The binder covers a mixed surface on its target, a RelE/ParE family toxin from a type II toxin-antitoxin system. The site takes in the N-terminal loop, a short strand, and a helical face where aromatic and aliphatic side chains lie among lysines. The binder is a nanobody, which reaches this surface with its three variable loops (CDR1, CDR2 and CDR3) and part of its framework. All structures and outcomes here are computational estimates, and none has been measured.

Target sequence: MPTFKKEALRLSEWVVKEHPDFFKDLDKISTNNLGIFYKKKQKIKQNPLRFKHLSGGPNCYREAITDNIRLVYYVKSNVIWLLTIGRHNDAYKNYVKRLHSLREKLE

Starting binder: QLQLVESGGGLVQAGGSMRLSCAASGSIIIYYLGWHRQAPGKQRELVAYIVADLTDYFDSVKGRFTISRDNTKNTVYLQMNSLKVEDTAVYYCARFEDDDPDKVYWGQGTQVTVSS

The predicted pose of the binder on its target:
Amino acid sequence: MPTFKKEALRLSEWVVKEHPDFFKDLDKISTNNLGIFYKKKQKIKQNPLRFKHLSGGPNCYREAITDNIRLVYYVKSNVIWLLTIGRHNDAYKNYVKRLHSLREKLE
Amino acid sequence: QLQLVESGGGLVQAGGSMRLSCAASGSIIIYYLGWHRQAPGKQRELVAYIVADLTDYFDSVKGRFTISRDNTKNTVYLQMNSLKVEDTAVYYCARFEDDDPDKVYWGQGTQVTVSS
Repeated sequence: MPTFKKEALRLSEWVVKEHPDFFKDLDKISTNNLGIFYKKKQKIKQNPLRFKHLSGGPNCYREAITDNIRLVYYVKSNVIWLLTIGRHNDAYKNYVKRLHSLREKLE
Repeated sequence: QLQLVESGGGLVQAGGSMRLSCAASGSIIIYYLGWHRQAPGKQRELVAYIVADLTDYFDSVKGRFTISRDNTKNTVYLQMNSLKVEDTAVYYCARFEDDDPDKVYWGQGTQVTVSS
């Protein structure tokens, strides 16, 4: 969530960023489910490592938004990279490609 | 390119009300939209934001200001009630991401002046 005027100098605080195509995924999400996503995003930002780890990639995690909608994110250093959001099969199909392209840019 | 155009500012007496509008050139529902303000000699500060169906407010304006959005018009509003002299500032509409200051789109600002 955006920070209202407060002194906050934490080098260890988590920062959220998005893969460029993540916003195309968000455009497909209903307004009601968008609200749930933003609430879950805040919980993830507080402790990103406590959620379900995906076996197919290092430091990739998943979180259920609803029964049918999944969020996949990647953690590197203090940055949480949102990769995909969508129906279960679509989110898991797409994240590997986005992870690969993201890691190439970061390295 | 996204453009944000504020309107509705002006002069109002303390205790009065005013409504600001921010018209966007594109879809806004999936992004943080908010109002920031900057008084003379002060840093720009976030006042209120809306994203999807969520809103939040700076403590000093809670209960007095209400942010809302009309998705069919791509427009965000700030209803300001019980205005105080310390609310005097230039008010900026912005589209932003909570952790990336390089991805902020600013409007041009609209002056709000509250007289005692």

Numbering runs sequentially along each chain rather than by an antibody scheme. Each trial changes the template, meaning the best binder so far, and is compared with it.

## Trial 1: position 30

Ile30 to Tyr, in CDR1, is far inferior by the score. The isoleucine nestles among target Phe23, Leu26, Asp27 and Leu34, while its backbone hydrogen-bonds to target Tyr38. The variant cannot be placed reliably, perhaps because a long, polar-tipped ring overfills this largely hydrophobic pocket.

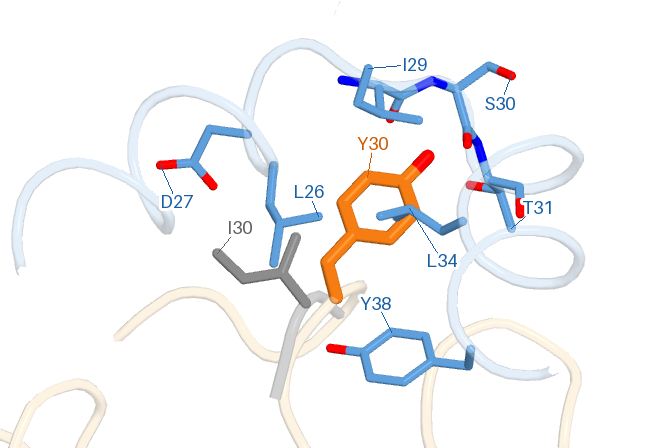
Ile30 to Tyr is overlaid on the template pose, with the old side chain gray, the new one orange, and target residues including Leu26, Leu34 and Tyr38 blue. The close-ups each come from a single predicted structure, whose polar contacts are dashed; the text counts only contacts that most of the models share.

## Trial 2: positions 58 and 98

Phe58 to Asp in CDR2, with Asp98 to Pro in CDR3, is predicted to be helpful, and both enter the template. Position 58 touches target Phe4 before and after. Pro98 still rests against target Met1 and Pro2, but gives up the aspartate's hydrogen bond to the Met1 backbone and its salt bridge to target Lys41. Proline may compensate by stiffening the loop, although neither change can be credited alone.

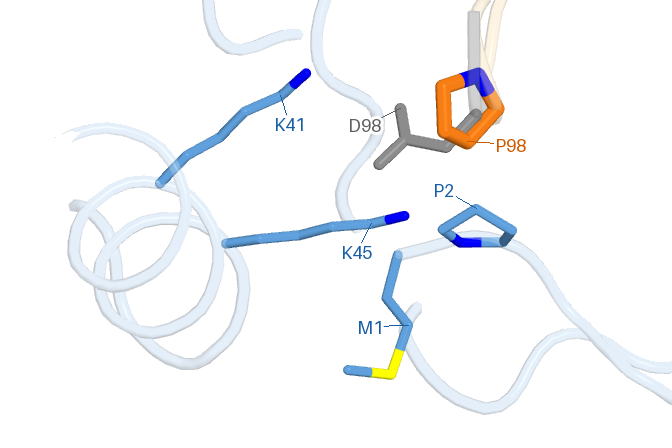
Asp98 to Pro is shown with target Met1, Pro2, Lys41 and Lys45.

## Trial 3: position 32

Tyr32 to Glu is predicted to be very harmful. This CDR1 ring lies against target Pro2 and Tyr38, whereas the glutamate variant has no dependable pose. A flexible, charged side chain is probably a poor substitute for a broad face between two rings.

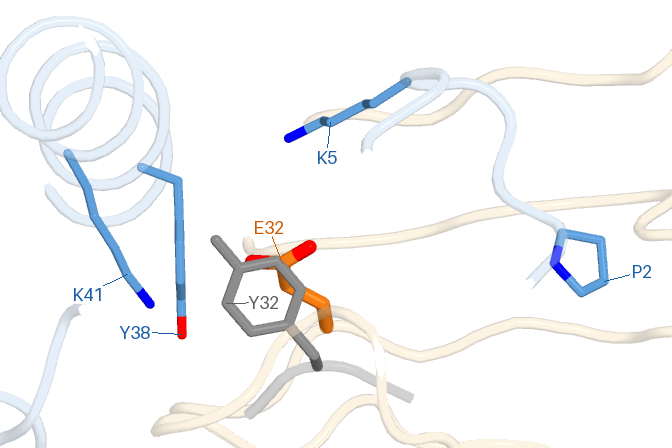
Tyr32 to Glu appears beside target Pro2, Tyr38 and Lys41.

## Trial 4: position 49

Changing Tyr49 to Met in CDR2 gives a far inferior design by the score. Tyrosine meets Pro2 and Phe4 in the target's N-terminal loop, and with methionine the binder's placement becomes uncertain. Hydrophobicity alone seems insufficient here.

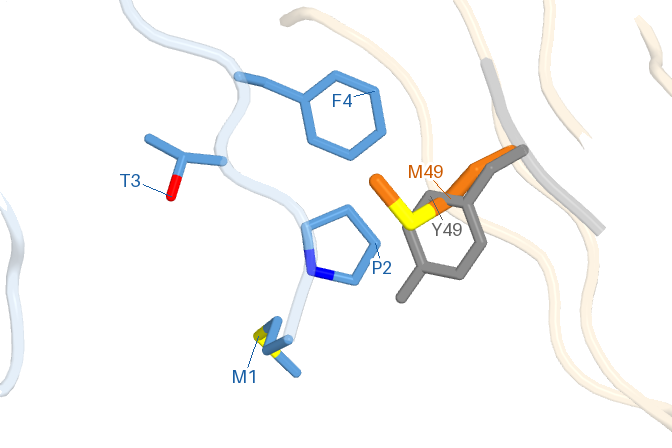
Tyr49 to Met is overlaid on the template pose near target Pro2 and Phe4.

## Trial 5: position 31

Tyr31 to Phe, in CDR1, is inferior by the score. Tyrosine leans on target Phe23, and although phenylalanine keeps the ring, no convincing complex emerges. The hydroxyl appears to matter, for a reason this contact does not explain.

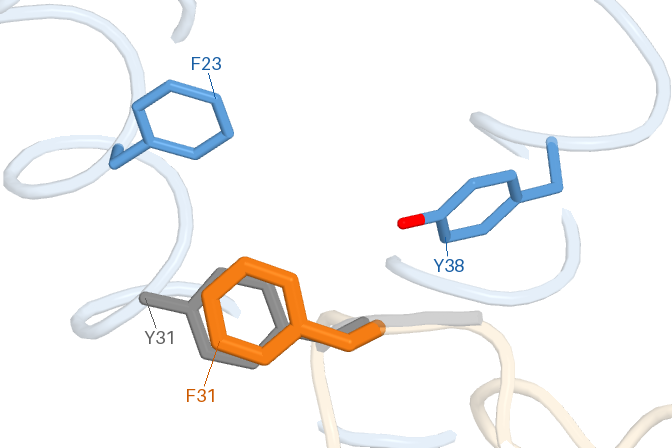
Tyr31 to Phe is drawn with target Phe23 and Tyr38.

## Trial 6: position 49

For Tyr49 to Ala, the predicted effect is very harmful. A methyl group is unlikely to reach target Pro2 and Phe4 as the ring does, and the pose is unresolved. Taken with methionine, this suggests a need for a large, flat side chain.

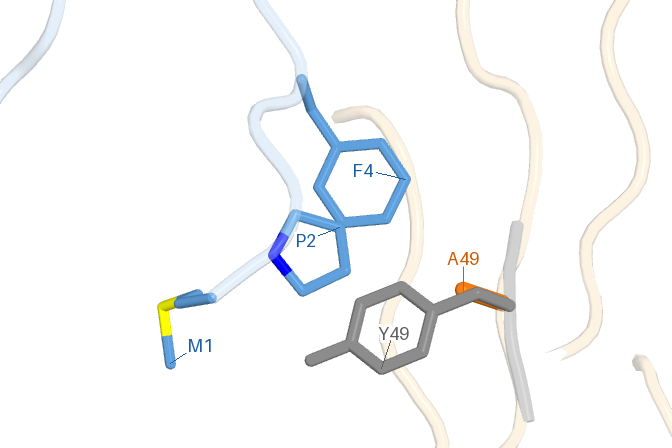
Tyr49 to Ala is set on the template pose beside target Met1, Pro2 and Phe4.

## Trial 7: positions 56 and 58

Asp56 to Ser and Asp58 to Val are together far inferior by the score. Both CDR2 aspartates touch target Phe4, and their replacements yield no trustworthy contacts. Losing negative charge near a lysine-rich stretch of the target may be costly, but the two effects cannot be separated.

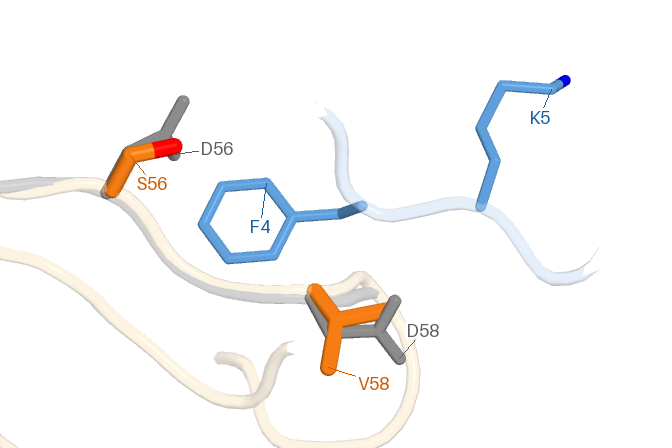
Asp56 to Ser and Asp58 to Val are overlaid on the template pose near target Phe4 and Lys5.

## Trial 8: position 102

Asp102 to Gly, in CDR3, is superior by the score and is carried forward. Neither residue keeps a steady contact with the target, so contacts do not explain the gain. Glycine may let the loop turn more comfortably, or removing the charge may help.

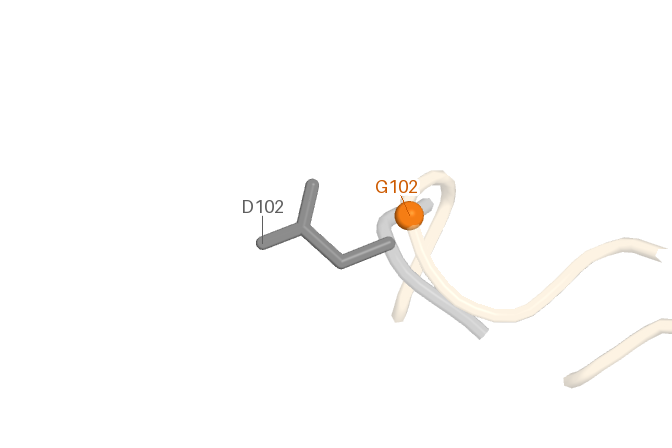
Asp102 to Gly is shown with no target residue close enough to draw.

## Trial 9: position 54

Leu54 to Gln is predicted to be strongly harmful. This CDR2 leucine sits against target Tyr38 and Lys39, and the glutamine variant finds no reliable position. A lysine has a long hydrocarbon stem, so the patch may be less polar than its sequence suggests.

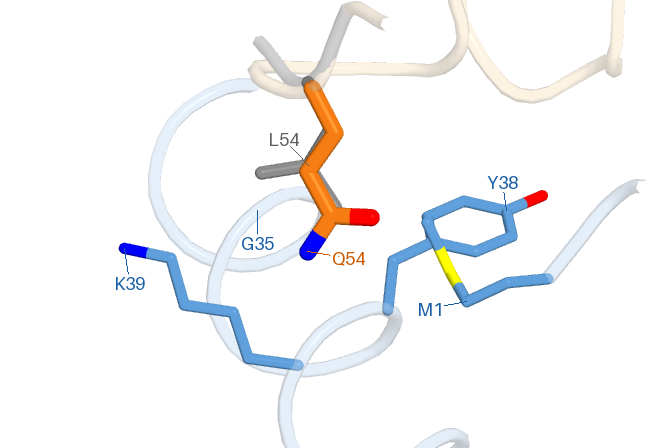
Leu54 to Gln is laid onto the template pose by target Gly35, Tyr38 and Lys39.

## Trial 10: position 54

With Leu54 to Asn, the design is far inferior by the score. Asparagine is close to leucine in shape, yet the contacts with target Tyr38 and Lys39 give way to an uncertain pose. Both amides thus point to a preference for nonpolar surface.

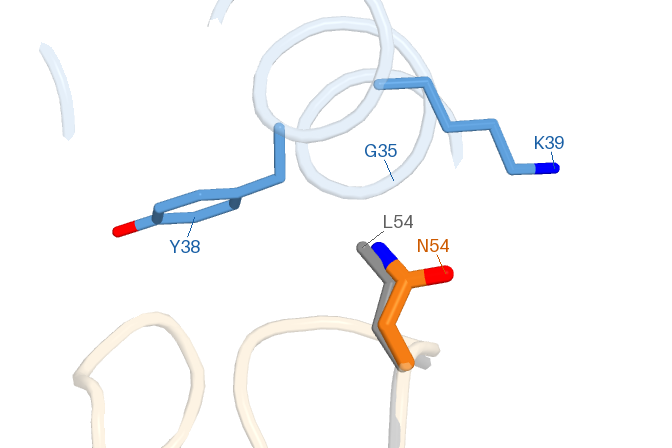
Leu54 to Asn is overlaid on the template pose near target Gly35, Tyr38 and Lys39.

## Trial 11: positions 51 and 99

Val51 to Leu in CDR2, with Asp99 to Glu in CDR3, is predicted to be very harmful. Val51 touches target Tyr38, while Asp99 contacts target Val15, hydrogen-bonds to the backbone of target Val16 and pairs with target Lys45. The variant has no credible placement. Each change keeps the chemistry but adds a carbon, so at least one position probably depends on exact size or shape.

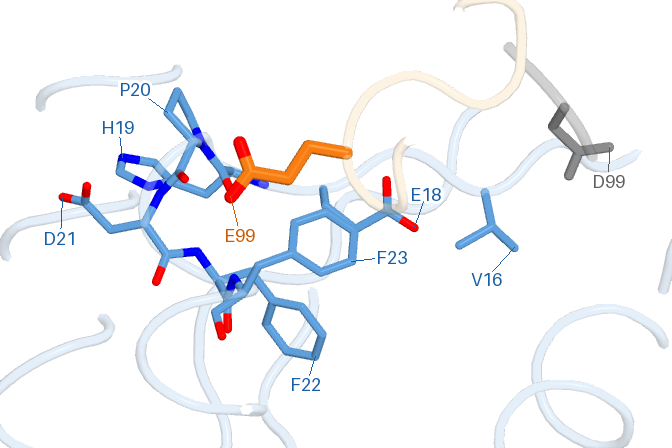
Asp99 to Glu is set on the template pose near target Val16, Glu18 and Phe23.

## Trial 12: positions 56 and 57

Combining Asp56 to Ser with Tyr57 to His in CDR2 is far inferior by the score. Asp56 rests on target Phe4, which Tyr57 only grazes, and the new contacts cannot be assigned. Ser56 now appears in two poor variants, which casts suspicion on it without isolating its effect.

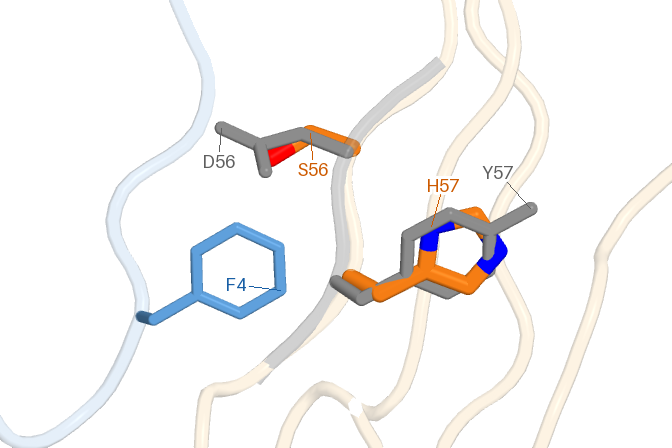
Asp56 to Ser and Tyr57 to His are overlaid on the template pose beside target Phe4.

## Trial 13: position 30

Ile30 to His is predicted to be severely harmful. Isoleucine's fit among target Phe23, Leu26, Asp27 and Leu34 has no reliable counterpart in the variant. As with tyrosine, a flat ring bearing polar atoms seems ill suited to this pocket.

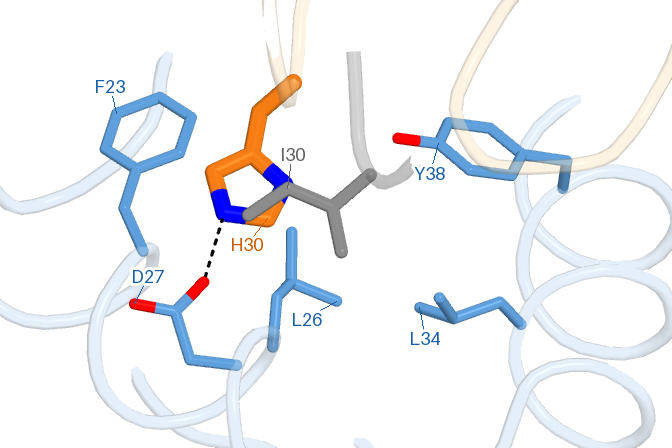
Ile30 to His is shown among target Phe23, Leu26, Asp27, Leu34 and Tyr38.

## Trial 14: positions 29 and 31

Ile29 to Trp and Tyr31 to Ser, both in CDR1, make the design far inferior by the score. Binder Ile29 touches target Thr31 and Leu34, and binder Tyr31 covers target Phe23. The variant's pose is undetermined, and the cause could be tryptophan's bulk, the lost tyrosine, or both.

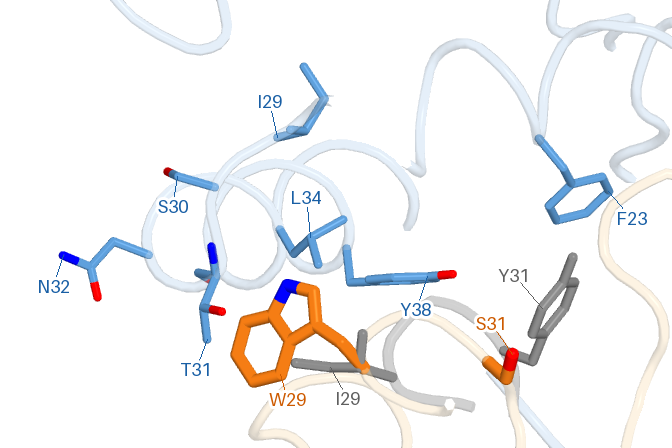
Ile29 to Trp and Tyr31 to Ser are laid onto the template pose near target Phe23, Thr31 and Leu34.

## Trial 15: position 29

Ile29 to Arg is predicted to be helpful and joins the template. Isoleucine simply lies against target Thr31 and Leu34. Arginine keeps the Leu34 contact, forms a salt bridge with target Asp27, and hydrogen-bonds to target Thr31 and to the backbones of target Asp27 and Ile29. Its stem plausibly preserves the packing while its charged tip engages oxygens that isoleucine cannot.

Contacts also shift elsewhere and may contribute. Binder Tyr32 gains a hydrogen bond and binder Glu97 a salt bridge, both to target Lys41, and binder Leu46 reaches target Thr3. Binder Tyr32 and Tyr49 lose touch with target Pro2, and Tyr49 also with target Met1.

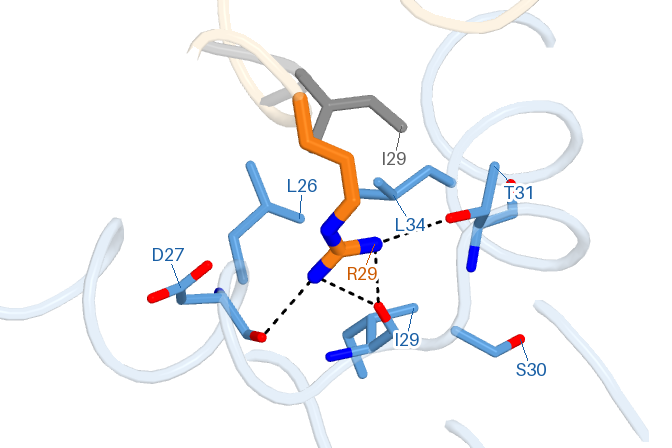
Ile29 to Arg is shown with target Asp27, Ile29, Thr31 and Leu34.

## Trial 16: position 51

Val51 to Pro is far inferior by the score. Valine abuts target Tyr38, while the proline variant cannot be positioned with confidence. Proline removes a backbone NH and restricts the chain, which may distort CDR2.

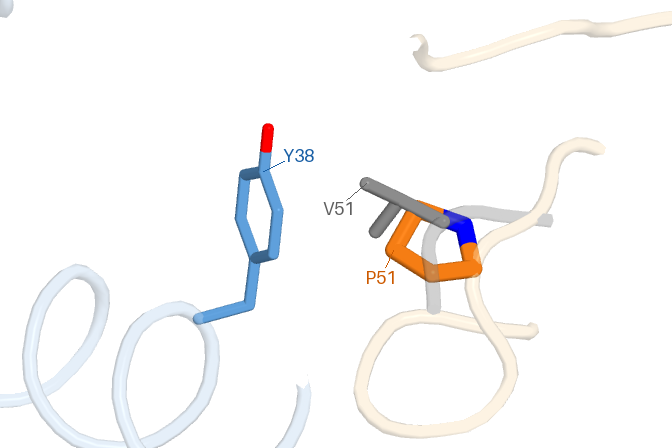
Val51 to Pro is overlaid on the template pose beside target Tyr38.

## Trial 17: positions 52 and 101

Ala52 to Tyr in CDR2, with Pro101 to Trp in CDR3, is predicted to be very harmful. The alanine touches target Leu34 and the proline target Met1, and their replacements give no well-defined complex. Either large ring could crowd the interface, or CDR3 may miss proline's rigidity.

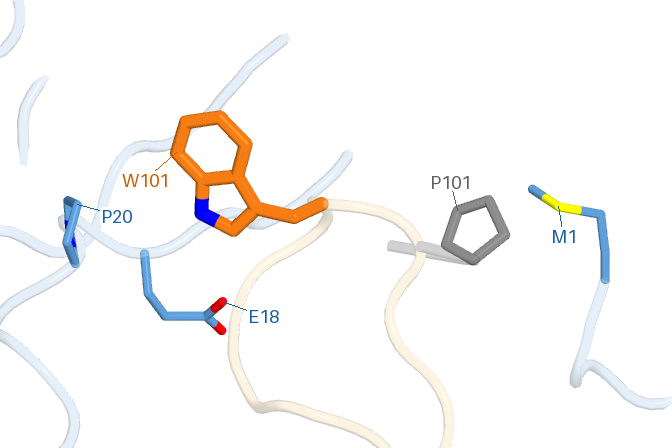
Pro101 to Trp is set on the template pose near target Met1, Glu18 and Pro20.

## The resulting design

The best design in the series carries Ile29 to Arg, Phe58 to Asp, Asp98 to Pro and Asp102 to Gly. It is far superior to the start by the score, and its interface is modelled with confidence.

Final binder: QLQLVESGGGLVQAGGSMRLSCAASGSIRIYYLGWHRQAPGKQRELVAYIVADLTDYDDSVKGRFTISRDNTKNTVYLQMNSLKVEDTAVYYCARFEPDDPGKVYWGQGTQVTVSS

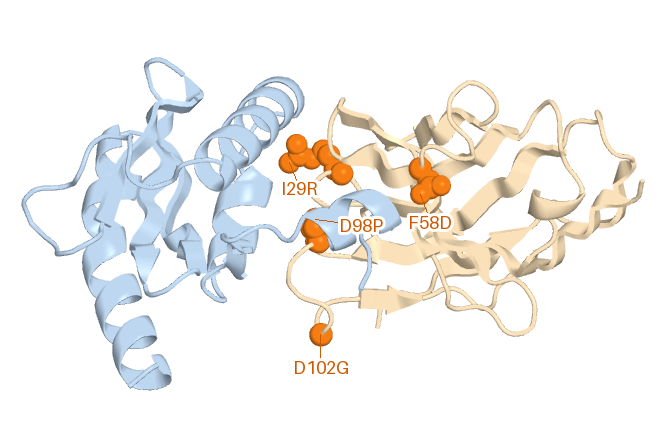
The whole final complex shows the target in pale blue, the binder in pale orange, and side chains that differ from the start as orange spheres.

## What this target wants

On the target's helical face, the predictions favor aliphatic binder residues at Ile30 and Leu54, with tyrosines at 31 and 32 against target Phe23 and Tyr38. At the polar rim around target Asp27, they favor arginine at binder position 29. Compact Val51 and Ala52 complete this patch, although the evidence for Ala52 comes from a paired change.

At the target's N-terminal loop, they favor binder Tyr49 against target Phe4. Paired changes lend more tentative support to binder Asp56, Asp58 and Pro98 there, and to Asp99 linking the target's strand with its Lys45. Glycine is preferred to aspartate at binder position 102, despite making no steady contact.

In the binder, the predictions disfavor polar rings at 30, amides at 54, proline at 51, and every tested replacement of the tyrosines at 31, 32 and 49.